Designing a minibinder against the Psp operon transcriptional activator

The target is the sigma-54 factor interaction domain of the Escherichia coli Psp operon transcriptional activator.

Target sequence: FLEVLEQVSHLAPLDKPVLIIGERGTGKELIASRLHYLSSRWQGPFISLNCAALNENLLDSELFGHEAGAFTGAQKRHPGRFERADGGTLFLDELATAPMMVQEKLLRVIEYGELERVGGSQPLQVNVRLVCATNADLPAMVNEGTFRADLLDRLAFDVVQLPPLRERESDIMLMAEYFAIQMCREIKLPLFPGFTERARETLLNYRWPGNIRELKNVVERSV

Starting binder sequence: HISENMTPEQLAEALVSLRFQIVGEIEENGGRDTRELRRLLRDFYKVADIAIRRGDLSNRLFLEVMVFFEWLRSQ

This is the structural model for those sequences.
């Protein structure tokens, strides 16, 4: 994991797109934040969006904005996340869930710095560093026709691979202790007594498919 | 202030101090994205970067970094 952070420190000043690959709950947003604040764009906005959190129509409008009257119910203009991230960094989590139409628009922004709001035809210029994250096998998706090869080529130049929590055994007990102490403070217990040896062995032997997020939930329920 | 010449103790003290300043800035400004918050976050990541590259990351320093990350994610 420390090797990953060192790689990120080298990539941050380069002002190019970065693709972060890792399982859910491995800290991909932390890596994106580190990329931003160690870059020359650190004074600019850091905006994030999870592509899986919205249906296709909402995702298009959230990323690129819409003009008044772009669709039924579009009563006023709405600036998109790219406009709000101008001069800074936009983090897109779960990129593989983006529809092909959104992928095409992303490619145009990466190549030309241009976008159009939904329902508009006027090109807008944006200067945004793009950081993307996924747990998907994007090359396989290209072969299946669900991800654009040209977009992958633009993103895959600088790739950061995050190890799953099960490959970070030294970190498991440190984080577990932290989560237990924080939970004790939140419920106003006077002291965390520590983990038994059996509890410690169980924590270290589990595969942690939900990574850090799962560890947090499990430890907090056990306090 | 932030330099490669800082001792491991100075790096740890800086991370703790920056964490308190970041929390204070968020509380004073209702979580708004201010110029001071951005500067504090940049300084935090720079200090952490020095400690990581030099291998000076102690168990306590690592815990402080992870604590701060979880707190930021909860905001």
């Amino acid at each position: 994991f420390l090797e990953v952070l060192e790689q990120v420190s080298h990539l941050a000043p380069l002002d190019k797109p970065v693709l972060i690959i890792g399982e859910r709950g491995t800290g991909k947003e932390l890596i994106a934040s580190r990329l931003h604040y160690l870059s020359s764009r650190w004074q600019g906005p850091f905006i994030s969006l999870n592509c899986a959190a919205l249906n296709e129509n909402l995702l298009d409008s959230e990323l690129f904005g819409h003009e008044a009257g772009a669709f039924t119910g579009a009563q006023k203009r709405h600036p998109g996340r790219f406009e709000r991230a101008d001069g800074g960094t936009l983090f897109l989590d779960e990129l593989a869930t983006a529809p092909m139409m959104v992928q095409e628009k992303l490619l145009r922004v990466i190549e030309y710095g241009e976008l159009e709001r939904v329902g508009g035809s006027q090109p807008l210029q944006v200067n945004v560093r793009l950081v993307c994250a996924t747990n998907a096998d994007l090359p396989a998706m290209v072969n299946e026709g669900t991800f654009r090869a040209d977009l992958l080529d633009r993103l895959a130049f600088d790739v950061v691979q995050l190890p799953p929590l099960r490959e970070r055994e030294s970190d498991i007990m440190l984080m577990a202790e932290y989560f237990a102490i924080q939970m004790c403070r939140e419920i106003k217990l006077p002291l965390f007594p520590g983990f038994t040896e059996r509890a410690r062995e169980t924590l270290l032997n589990y595969r942690w498919p939900g990574n850090i997020r799962e560890l947090k939930n499990v430890v907090e329920r056990s306090v | 202030h932030i330099s490669e010449n800082m001792t491991p103790e100075q790096l740890a003290e800086a991370l703790v101090s920056l964490r308190f300043q970041i929390v204070g800035e968020i509380e004073e400004n209702g979580g708004r994205d201010t110029r001071e918050l951005r500067r504090l976050l940049r300084d935090f990541y720079k200090v952490a970067d020095i400690a990581i590259r030099r291998g000076d990351l102690s168990n306590r320093l690592f815990l402080e970094v992870m604590v701060f990350f979880e707190w930021l994610r909860s905001q």

Every complex described here is a computed model, and every binding outcome is a prediction drawn from it rather than a measurement.

The first design makes the binder replacements Arg42His and Leu63Asp, and is predicted to diminish binding sharply against the starting binder, our reference until something betters it. Arg42, on helix 2, hydrogen-bonds to the target backbone at Tyr37 and Ser39, while Leu63, on helix 3, rests against target Leu174. The altered binder cannot be placed reliably, so neither replacement can be singled out.

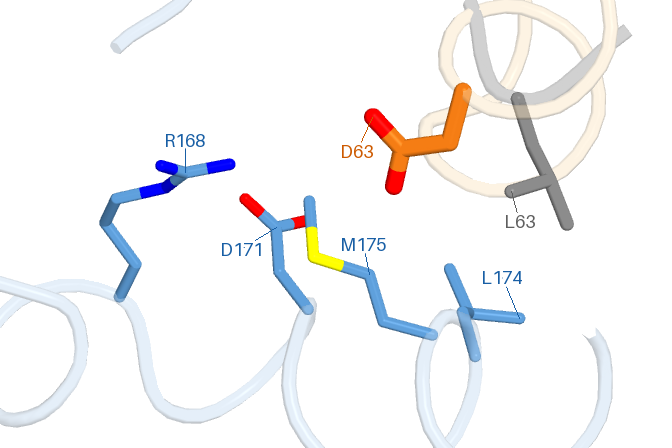
Leu63Asp near target Asp171, Leu174 and Met175, with the binders superimposed, the old side chain gray, the new one orange and target residues blue. These views use one predicted model apiece and draw its polar contacts as dashes; the text counts only contacts that most of the models share.

Arg38Tyr, Tyr45Asp and Ile52Tyr together are predicted to diminish binding greatly. In the reference, Tyr45 lies across target Ser33, Arg34, Tyr37 and Leu38, Arg38 reaches target Gln43, and Ile52 meets target Leu5. No dependable arrangement emerges, though trading a broad ring for a small carboxylate plausibly costs packing.

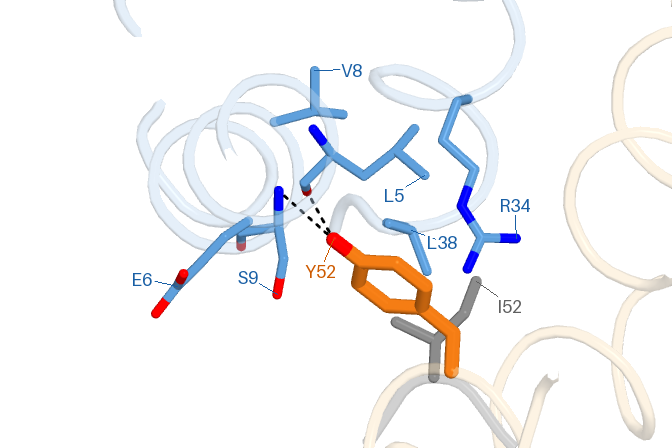
Ile52Tyr in overlay, beside target Leu5, Val8 and Ser9.

With Arg38Ile and Arg42Trp, predicted binding diminishes steeply. Both arginines hydrogen-bond to the target backbone, which isoleucine's side chain cannot do and rigid tryptophan may be poorly shaped for. The new contacts are too uncertain to confirm this.

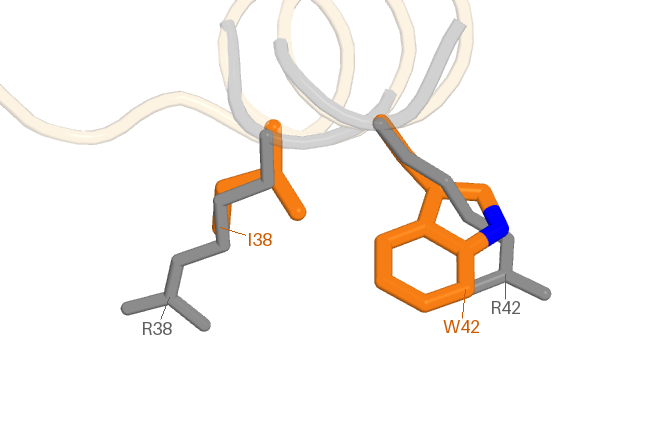
Arg38Ile and Arg42Trp, with the old binder superimposed on the new.

Combining Arg39Leu, Asp49Trp and Asn59Trp is predicted to diminish binding severely. Asp49 normally forms a salt bridge with target Arg34 and a hydrogen bond with target Ser9, Asn59 touches target Leu174, and Arg39 grazes target Trp42. Losing the charge pair is a reasonable suspect, but this binder finds no convincing position.

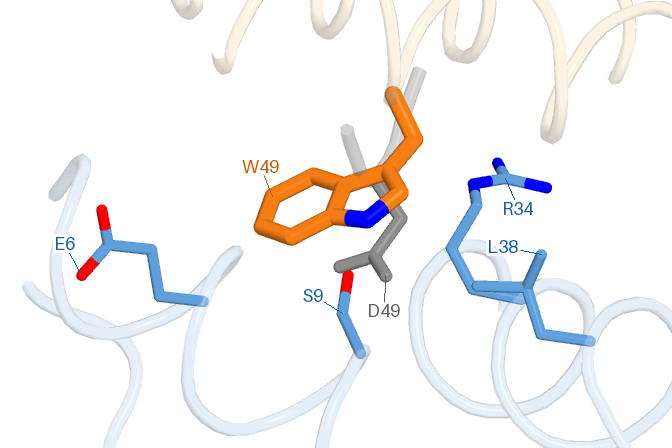
Asp49Trp among target Glu6, Ser9, Arg34 and Leu38.

Arg35Pro, Arg42His and Val47Ala are predicted to boost binding, and this design becomes the reference. His42 keeps the hydrogen bond to the target's Tyr37 backbone and the contact with its Trp42, giving up the bond to Ser39. Binder positions 35 and 47 make no lasting contact before or after, so the contacts leave the gain unexplained.

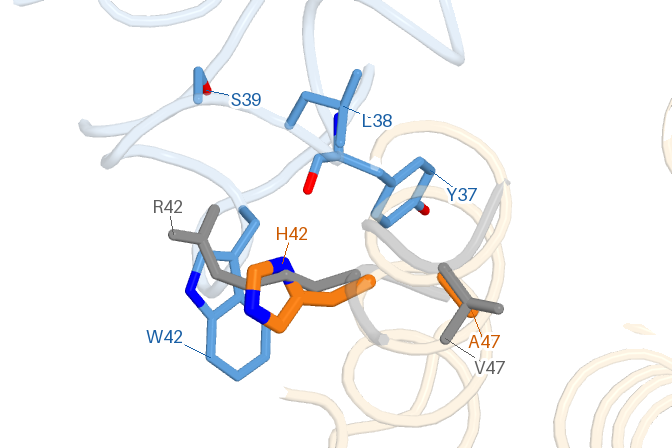
Arg42His and Val47Ala, with target Tyr37, Ser39 and Trp42.

Adding Asn29His and Leu63Asp is predicted to diminish binding. Binder position 29 stays off the interface, while Asp63 meets target Leu174 and comes near target Asp171, where like charges may repel. The binder also shifts, and its Arg38 and Arg39 lose packing against the target loop from Trp42 to Gly44.

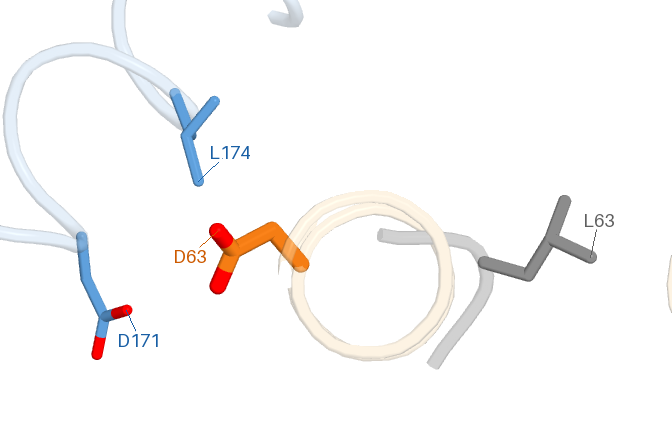
Leu63Asp in overlay, next to target Asp171 and Leu174.

His42Thr with Ile52His diminishes predicted binding. Thr42 retains the hydrogen bond to the target's Tyr37 backbone, and His52 touches target Leu2 as well as Leu5. The contacts show no obvious loss, although polar histidine may suit those leucines less well than isoleucine does.

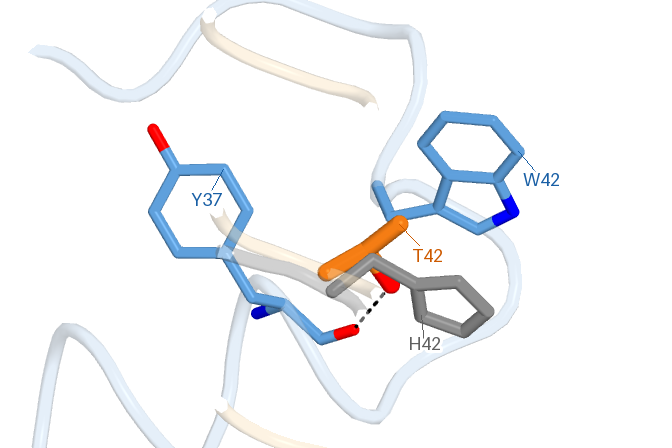
His42Thr against target Tyr37 and Trp42.

Phe69Met and Glu70Ser leave predicted binding essentially unchanged, and the reference stands. Neither original residue engages the target steadily here. Met69 now leans on target Leu30 and Ser70 brushes it, without evident benefit.

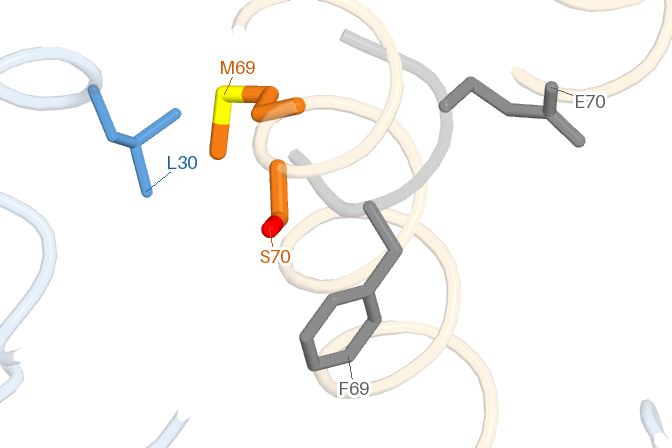
Phe69Met and Glu70Ser in overlay, near target Leu30.

The design carrying Asn29His, Lys46Leu and Glu70Met is predicted to boost binding slightly and takes over as the reference. His29 remains out of contact, and Leu46 only skims target Leu38, as the lysine did. Met70 gains a hydrophobic contact with target Ile212, a possible source of the gain, though it is not tested alone.

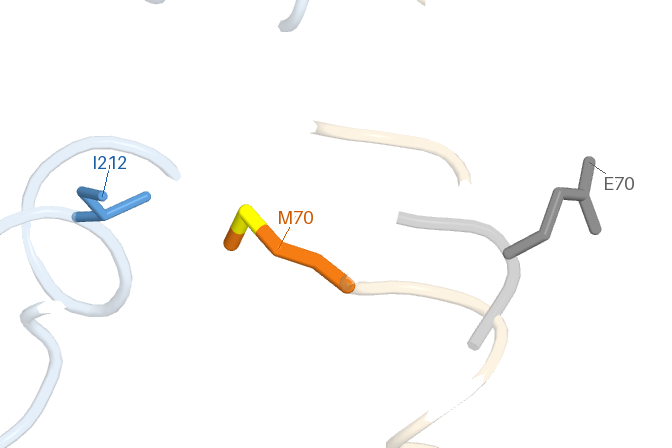
Glu70Met in overlay, beside target Ile212.

Arg39Ile and Arg73Leu are predicted to make little difference to binding, and neither is kept. Ile39 lies against target Trp42 just as arginine did. Leu73 stays on target Glu29 and exchanges a hydrogen bond to target Ser48 for contact with target Leu30, perhaps an even trade.

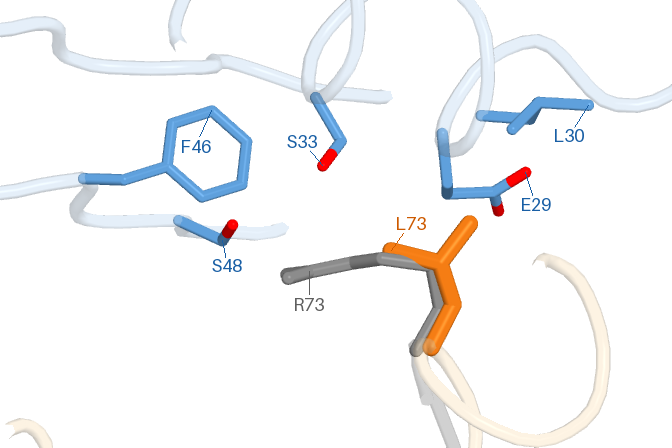
Arg73Leu with target Glu29, Leu30 and Ser48.

Pairing Leu61Gln with Leu63Asp is predicted to boost binding, and both pass into the reference. Binder position 61 has no steady partner either way. Leu63 covers target Leu174, Met175 and Tyr178, whereas Asp63 keeps only Leu174. The binder shifts, however, bringing its Met70 onto target Met175 and Tyr178 and its Val67 onto target Leu174. Since Leu63Asp appears in two earlier losing designs, its effect probably depends on the surrounding sequence.

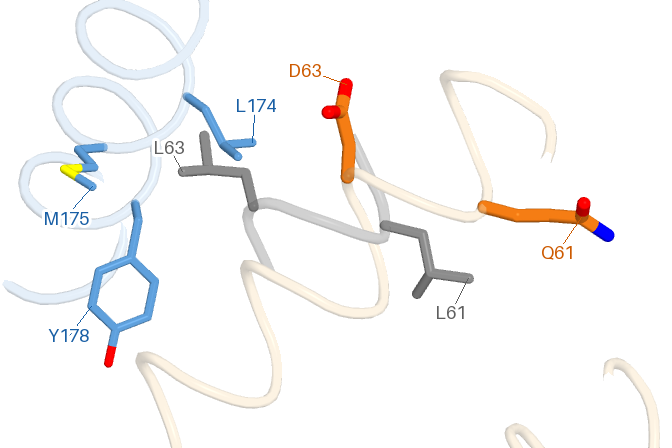
Leu63Asp and Leu61Gln, with target Leu174, Met175 and Tyr178.

Tyr45Trp and Met66Leu are predicted to diminish binding sharply. Trp45 keeps the tyrosine's partners and adds target Leu30, while Leu66 engages target Leu30, Met175 and Ile212 in place of methionine's glancing contacts. Yet the binder moves, and its Arg39, Phe62 and Val67 leave target Trp42, Leu2 and Leu174 respectively. The extra local packing may come at the expense of the overall fit.

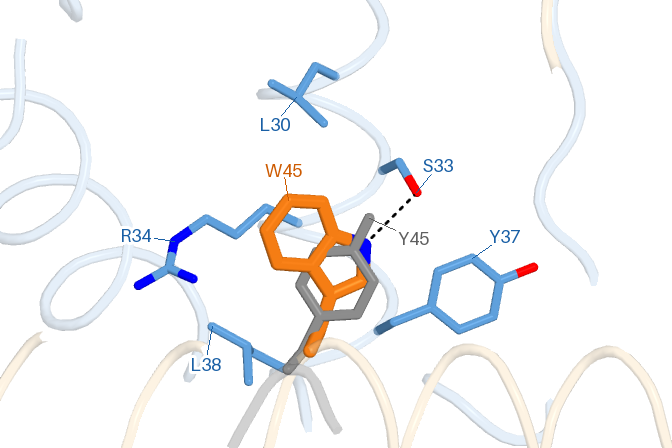
Tyr45Trp among target Leu30, Ser33, Arg34, Tyr37 and Leu38.

With Leu41Met and Asp49Asn, predicted binding diminishes greatly. Met41 preserves the contact with target Tyr37. Asn49 hydrogen-bonds to target Arg34 but loses the salt bridge, along with the bond to target Ser9. Because asparagine is nearly the size of aspartate, the missing charge is the likelier cause.

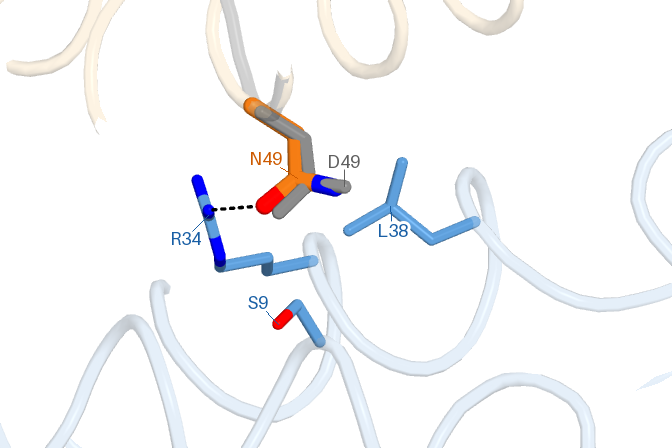
Asp49Asn beside target Ser9, Arg34 and Leu38.

His42Arg and Gln61Leu, both returns to starting residues, are predicted to diminish binding. Arg42 hydrogen-bonds to the target backbone at Leu38 and Ser39 as well as Tyr37, and Leu61 remains unengaged. Elsewhere, binder Arg39, Val67 and Met70 lose their hold on target Trp42, Leu174 and Tyr178, which may outweigh the added bonds.

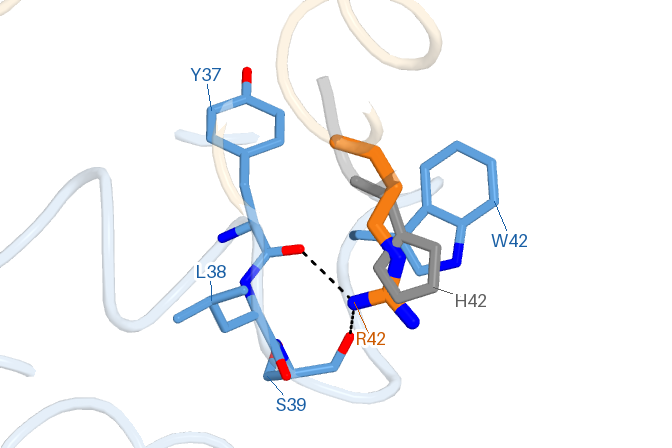
His42Arg with target Tyr37, Leu38, Ser39 and Trp42.

A design with Arg19Pro, His42Arg and Met70Glu is predicted to diminish binding. Arg42 again makes its extra backbone bonds, but Glu70 touches target Phe179 instead of Met175 and Tyr178, and binder Asp63 approaches target Asp171. Lost hydrophobic cover and repulsion could both contribute, and Pro19, though out of contact, may disturb the binder's first helix.

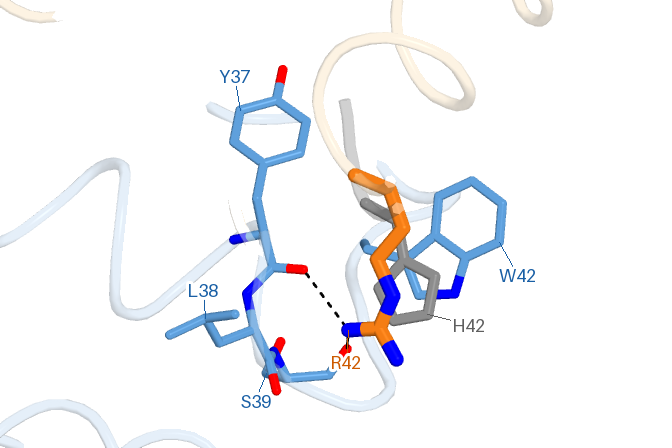
His42Arg alongside target Tyr37, Leu38, Ser39 and Trp42.

The best design overall is therefore the reference formed by adding Leu61Gln and Leu63Asp, which also carries Asn29His, Arg35Pro, Arg42His, Lys46Leu, Val47Ala and Glu70Met. Together these replacements are predicted to boost binding greatly over the start, with moderate confidence in the modeled interface.

Final binder sequence: HISENMTPEQLAEALVSLRFQIVGEIEEHGGRDTPELRRLLHDFYLAADIAIRRGDLSNRQFDEVMVFFMWLRSQ

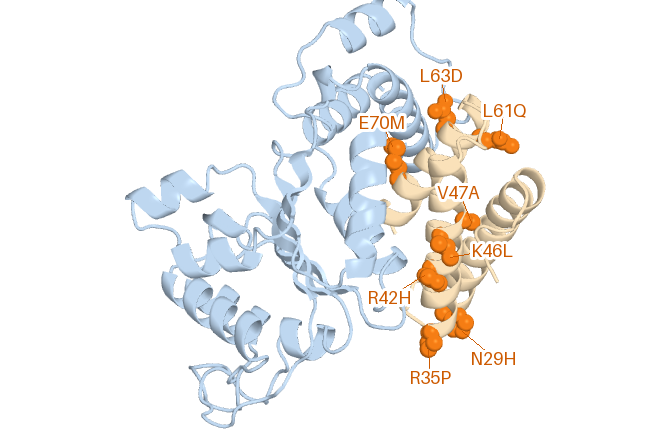
The final complex, with the target pale blue, the binder pale orange and side chains that differ from the start as orange spheres.

On binder helix 2, the predictions favor a carboxylate at 49 for target Arg34 and Ser9, tyrosine at 45 across the target surface from Ser33 to Leu38, and leucine at 41 against target Tyr37. They also favor arginine at 38 for the backbone of target Gln43, and histidine at 42 beside target Tyr37 and Trp42. On helix 3, they favor hydrophobic side chains at 67 and 70 over target Leu174, Met175 and Tyr178, with Asp63 succeeding only alongside Gln61 and Met70.

The predictions argue against neutralizing binder position 49, putting aspartate or tryptophan at 45, or bringing an acid close to target Asp171. Added contacts are a poor guide when established ones are lost elsewhere. Because every design changes several residues at once, each of these preferences remains an inference.